# Nanobody replacements at a strand surface of Gar1

A phenylalanine sat at the heart of the binding site on archaeal Gar1, a component of the H/ACA RNA-protein complex. It belonged to a hydrophobic patch of strand residues, bordered by a lysine and an aspartate. All structures and binding changes described here were predicted by computation, and none was measured.

Target sequence: MLYLSSQFKKSSHLKLKNWIRLNLAYLGLSKKHAIFRARRWEKSLERIFKKTLYTEKYEEIGKIHDIFGPVKMPFISVKVQNEDFDPHGKFYAKLT

Starting nanobody: QVQLVESGGGLAQAGGSLRLSCAASGRTSSIILMAWFRQPPGKEREFVAAGFFSLGLTYYADSVKGRFTISRDNAKNTVYLQMNSLKPEDTAVYYCAAYDPSVPRPIGEYSYWGQGTQVTVSS

Numbering runs sequentially along each chain rather than by an antibody scheme, and target residues are marked Gar1. The phenylalanine, Gar1 F68, was initially met by all three binding loops: L33 of CDR1, F52 of CDR2, and Y99 and Y110 of CDR3. Each variant was built on and compared with the baseline, the best design up to that point.

## F to L at position 52, P to D at position 101

With F to L at position 52 and P to D at position 101, predicted affinity fell sharply. F52 had covered Gar1 I35, F68 and F75, while P101 had rested against Gar1 H33 and made a backbone hydrogen bond to Gar1 H65. The variant could not be placed reliably, and neither replacement could be blamed separately.

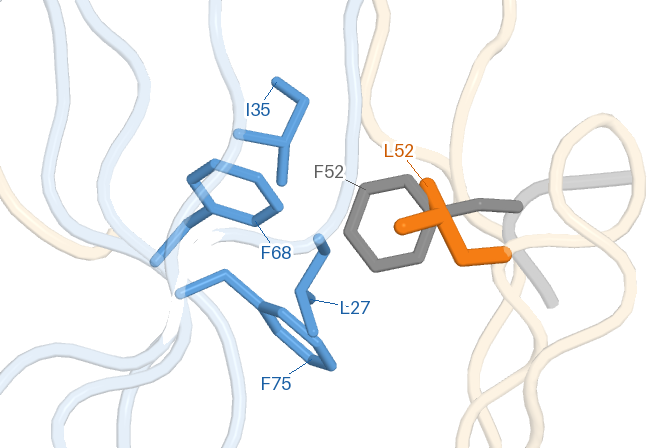
F to L at position 52, with the old side chain gray, the new one orange, and Gar1 L27, I35, F68 and F75 blue. Only one of the repeated predictions is pictured each time, with dashes for its possible hydrogen bonds; the text goes by what most predictions agree on, which may be fewer bonds.

## P to Q at position 101, Y to F at position 110

Combining P to Q at position 101 with Y to F at position 110 was predicted to be deleterious. Y110 had lain against Gar1 F68 and G69, hydrogen bonding to the glycine's backbone. Losing either its hydroxyl or proline's rigidity may have mattered, but no dependable binding geometry emerged.

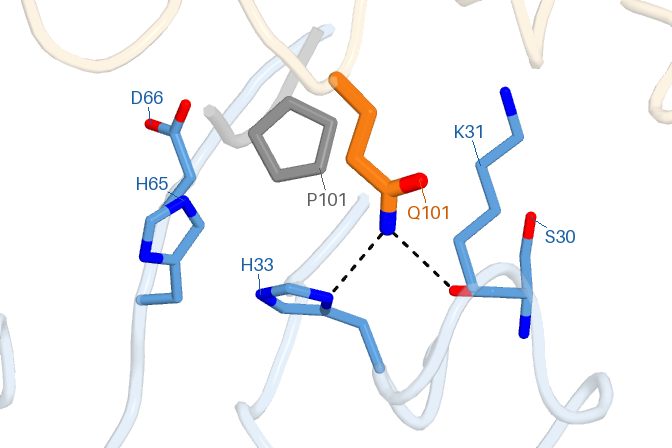
P to Q at position 101, near Gar1 H33, H65 and D66.

## I to L at position 32

I to L at position 32 came out behind in the prediction. I32 had nestled among Gar1 S30, K31, H33 and I35, whereas the leucine variant's placement was uncertain. Since the two side chains are isomers, shape probably mattered beyond hydrophobicity.

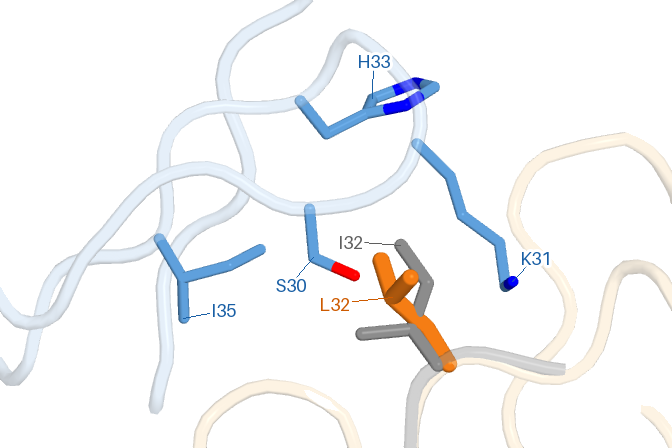
I to L at position 32, with Gar1 S30, K31, H33 and I35.

## L to F at position 33

L to F at position 33 was predicted to be neutral and was not kept. The ring retained leucine's contact with Gar1 F68 and reached Gar1 F75. However, I32 lost Gar1 I35 and Y110 lost its packing against Gar1 G69, possibly cancelling the gain.

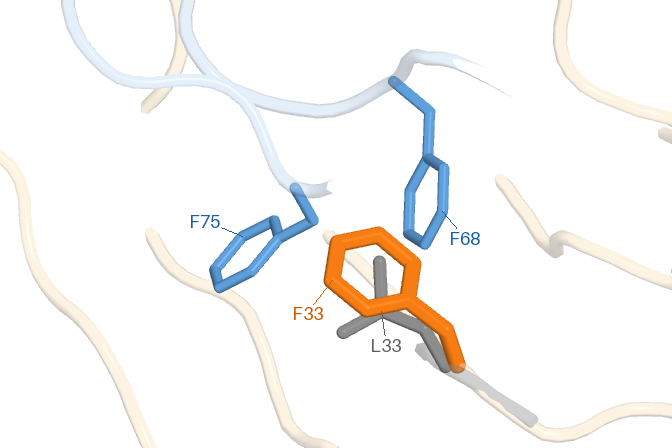
L to F at position 33, beside Gar1 F68 and F75.

## R to K at position 105

Predicted affinity rose with R to K at position 105, and this variant became the baseline. Both side chains formed a salt bridge from CDR3 to Gar1 D66. Lysine's smaller charged group may have fitted more easily, though the contacts did not explain the difference.

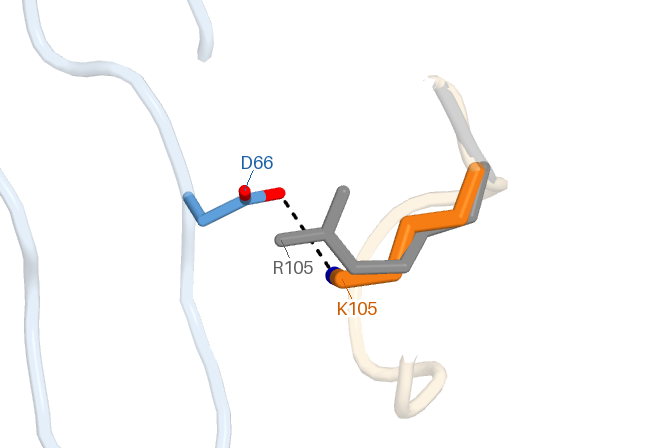
R to K at position 105, with Gar1 D66.

## Y to W at position 59

Y to W at position 59 was expected to reduce affinity. In the baseline, this CDR2 tyrosine touched Gar1 L27, R37 and F75, and tryptophan lost the arginine contact. F52 also exchanged Gar1 F68 and F75 for Gar1 S30, to which S54 no longer hydrogen bonded. Although L33 gained Gar1 F75, the larger ring appeared to unsettle its own loop.

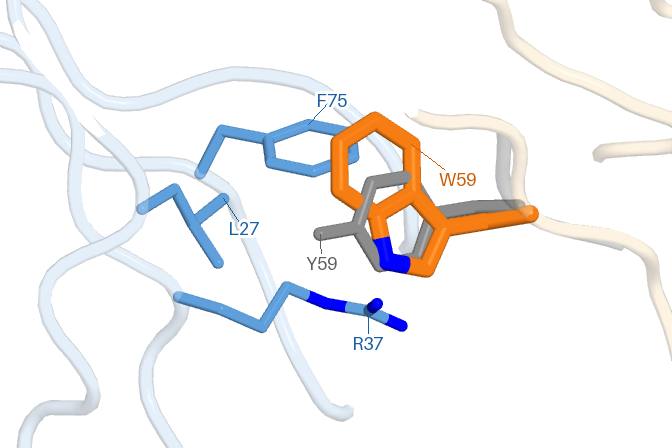
Y to W at position 59, with Gar1 L27, R37 and F75.

## Y to I at position 99

Y to I at position 99 was predicted to be beneficial and was carried forward. Tyrosine had contacted Gar1 F68 and both touched and hydrogen bonded to Gar1 D66 and S77. Isoleucine kept only the phenylalanine contact.

Elsewhere, the G108 backbone gained a hydrogen bond to Gar1 D66 and F47 reached Gar1 G69, while I32 lost Gar1 I35 and I107 lost Gar1 E46 and I67. Tyrosine's hydrogen bonds may have contributed little, since polar groups must shed water to form them.

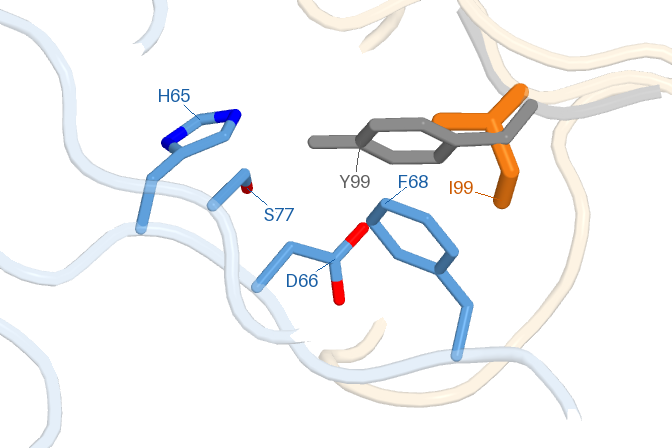
Y to I at position 99, with Gar1 H65, D66, F68 and S77.

## I to G at position 99, P to G at position 101

The variant with I to G at position 99 and P to G at position 101 came out far behind in the prediction. It lacked a reliable bound structure. The glycines removed side chains that had met Gar1 F68 and H33 and probably loosened CDR3, but their effects were not separable.

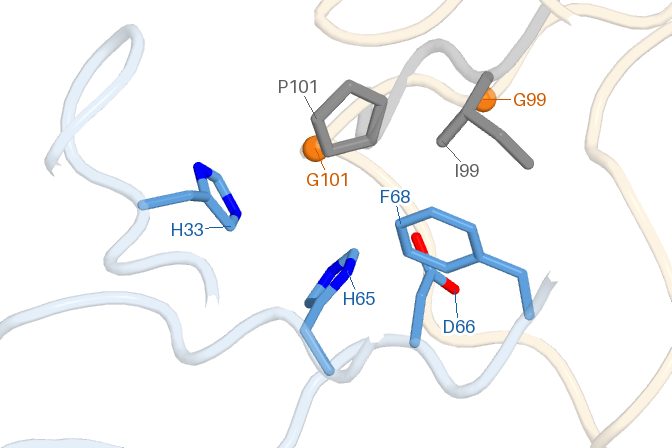
I to G at position 99 and P to G at position 101, with Gar1 H33, H65, D66 and F68.

## G to S at position 108, Y to W at position 110

G to S at position 108 together with Y to W at position 110 greatly decreased predicted affinity. G108 had bonded through its backbone to Gar1 D66, and Y110 had engaged Gar1 F68 and G69. Either enlargement could have crowded CDR3 against the target, although the modelled complex was too uncertain to tell.

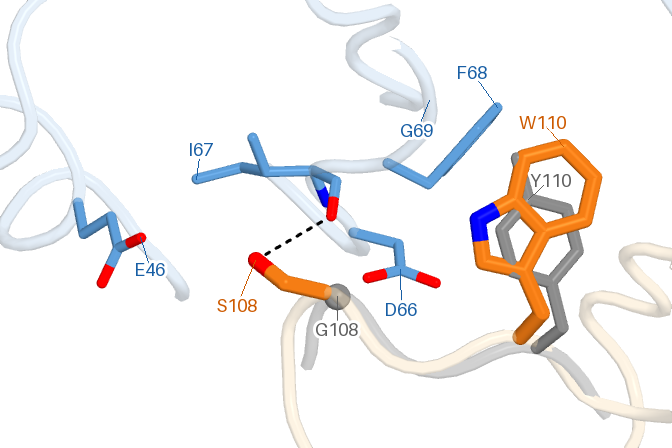
G to S at position 108 and Y to W at position 110, with Gar1 D66, I67, F68 and G69.

## L to Y at position 55

L to Y at position 55 was predicted to be strongly deleterious. This CDR2 leucine had fitted against Gar1 G28, S30 and I35. No convincing arrangement was found with tyrosine, perhaps because its long, rigid ring could not lie so close to the strands.

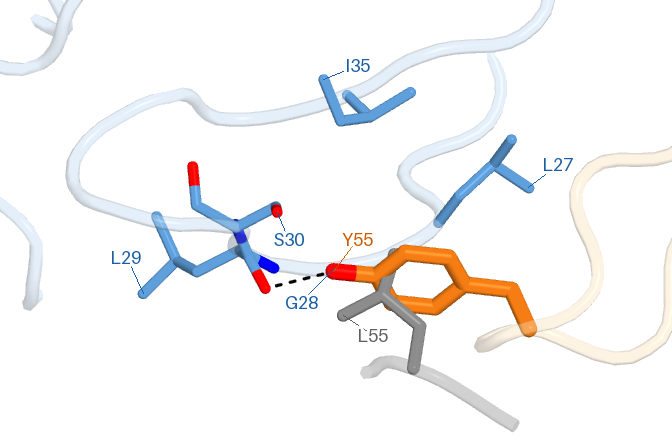
L to Y at position 55, near Gar1 G28, S30 and I35.

## P to Y at position 101

Predicted affinity fell steeply with P to Y at position 101. Tyrosine preserved the contact with Gar1 H33 and the backbone bond to Gar1 H65, and added Gar1 K31. I107 regained Gar1 E46 and I67, G108 switched its bond from Gar1 D66 to I67, and F47 lost Gar1 G69. These contacts did not explain so large a loss, but proline's restraint of the loop might have.

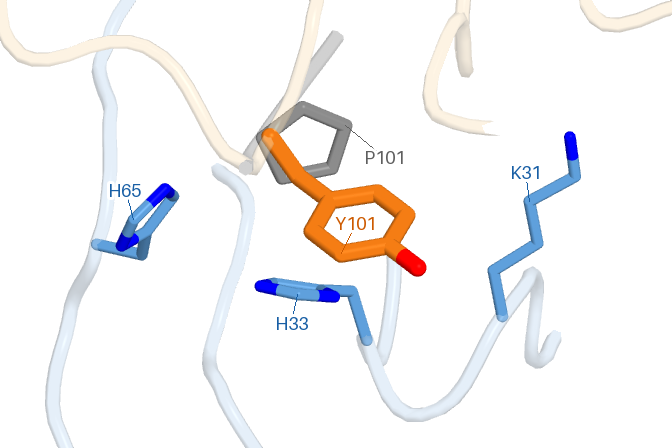
P to Y at position 101, with Gar1 K31, H33 and H65.

## L to N at position 33, S to D at position 54

The pairing of L to N at position 33 and S to D at position 54 came out ahead in the prediction and became the baseline. N33 still touched Gar1 F68, while D54 traded serine's hydrogen bond to Gar1 S30 for a salt bridge with Gar1 K31. I107 recovered Gar1 E46 and I67, G108 moved its bond from Gar1 D66 to I67, and Y110 lost its bond to Gar1 G69. The charge pair was a plausible contributor, but neither replacement was tested alone.

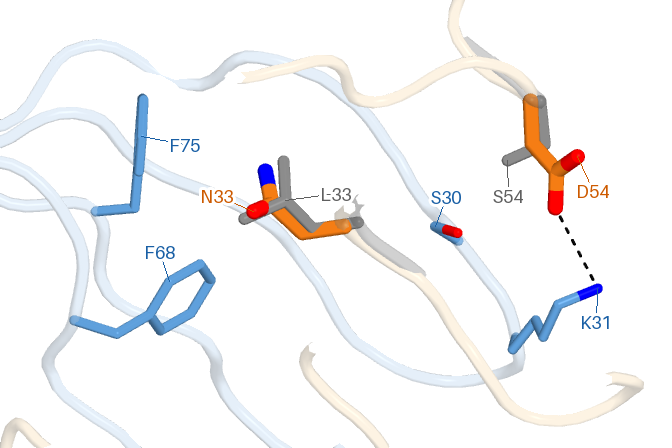
L to N at position 33 and S to D at position 54, with Gar1 S30, K31, F68 and F75.

## S to D at position 29

S to D at position 29 left predicted affinity about the same, so the baseline stood. Both residues bonded to Gar1 K31 through the CDR1 backbone, an interaction that did not require serine's side chain.

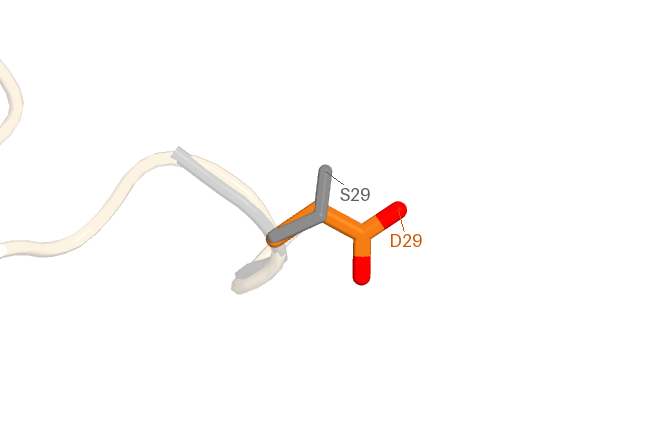
S to D at position 29, with no Gar1 residue close enough to be drawn.

## A to L at position 50

A to L at position 50 was neutral in the prediction and was not adopted. Leucine touched Gar1 F75, as alanine had. L55 gained Gar1 L29 and Y110 recovered its bond to Gar1 G69, while I107 lost Gar1 E46 and I67 and G108 switched back to Gar1 D66. The extra bulk seemed only to redistribute contacts.

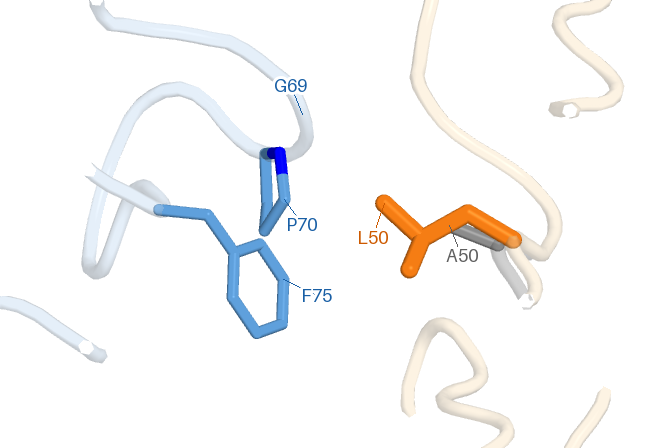
A to L at position 50, with Gar1 G69, P70 and F75.

## S to D at position 30

With S to D at position 30, predicted affinity was essentially unchanged, and serine was retained. Either CDR1 residue merely grazed Gar1 K31, suggesting that the added charge was poorly placed to pair with it.

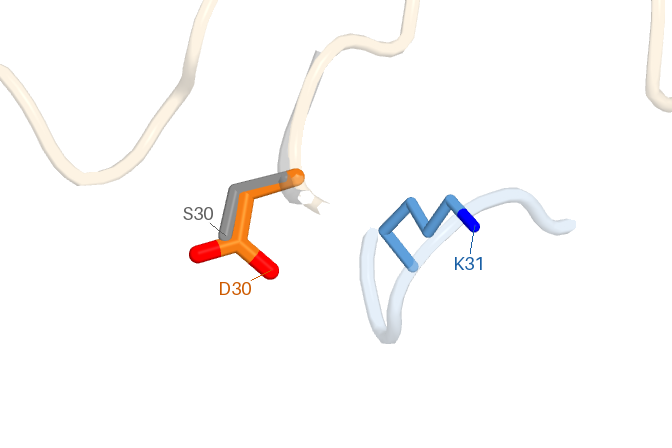
S to D at nanobody position 30, near Gar1 K31.

## S to N at position 29, N to I at position 33

S to N at position 29 plus N to I at position 33 was expected to reduce affinity greatly. The two positions kept their respective contacts with Gar1 K31 and F68. I32 gained Gar1 F68 and L55 gained Gar1 L29, while I107 lost Gar1 E46 and I67 and G108 switched to Gar1 D66. The same CDR3 shifts had accompanied the neutral replacement at position 50, so the contacts left this loss unexplained.

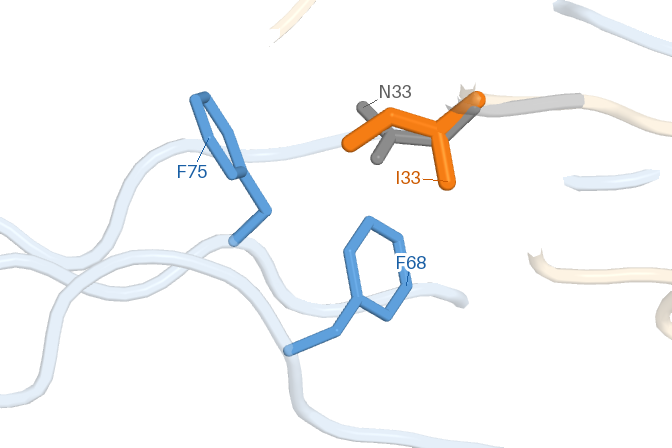
N to I at position 33, beside Gar1 F68 and F75.

## The final design

The best design carried L to N at position 33, S to D at position 54, Y to I at position 99 and R to K at position 105. It came out far ahead of the start in the prediction, with a confidently modelled interface.

Final sequence: QVQLVESGGGLAQAGGSLRLSCAASGRTSSIINMAWFRQPPGKEREFVAAGFFDLGLTYYADSVKGRFTISRDNAKNTVYLQMNSLKPEDTAVYYCAAIDPSVPKPIGEYSYWGQGTQVTVSS

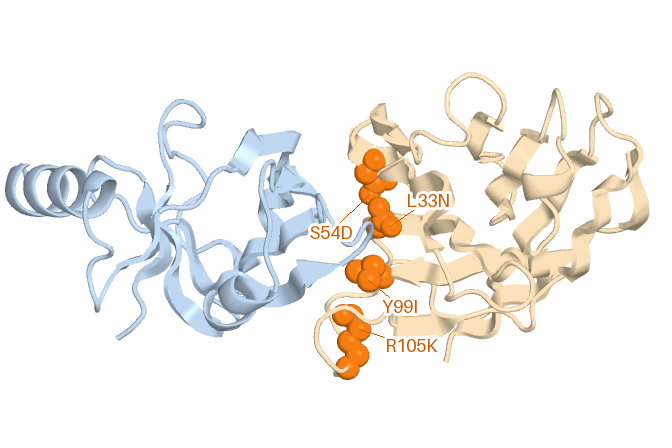
The final complex, with Gar1 pale blue, the nanobody pale orange, and side chains that differ from the start as orange spheres.

## What Gar1 wanted from a binder

The predictions favored hydrophobic cover over the strands: F52, I99 and Y110 around Gar1 F68, Y59 over Gar1 L27 and F75, and aliphatic I32 and L55 beside Gar1 S30. At the margins, the favored design paired opposite charges, K105 with Gar1 D66 and D54 with Gar1 K31, although D54 was only assessed together with polar N33. Its CDR3 retained a rigid P101 and a small G108, both making backbone hydrogen bonds.

The predictions argued against tyrosine at position 55, tryptophan at 59 and leucine at 32. Every variant lacking P101 also fell behind, though only tyrosine was tested there alone. Extra bulk at positions 33 or 50 and acids at 29 or 30 brought no predicted benefit, suggesting that fit and charge placement mattered more than added contact.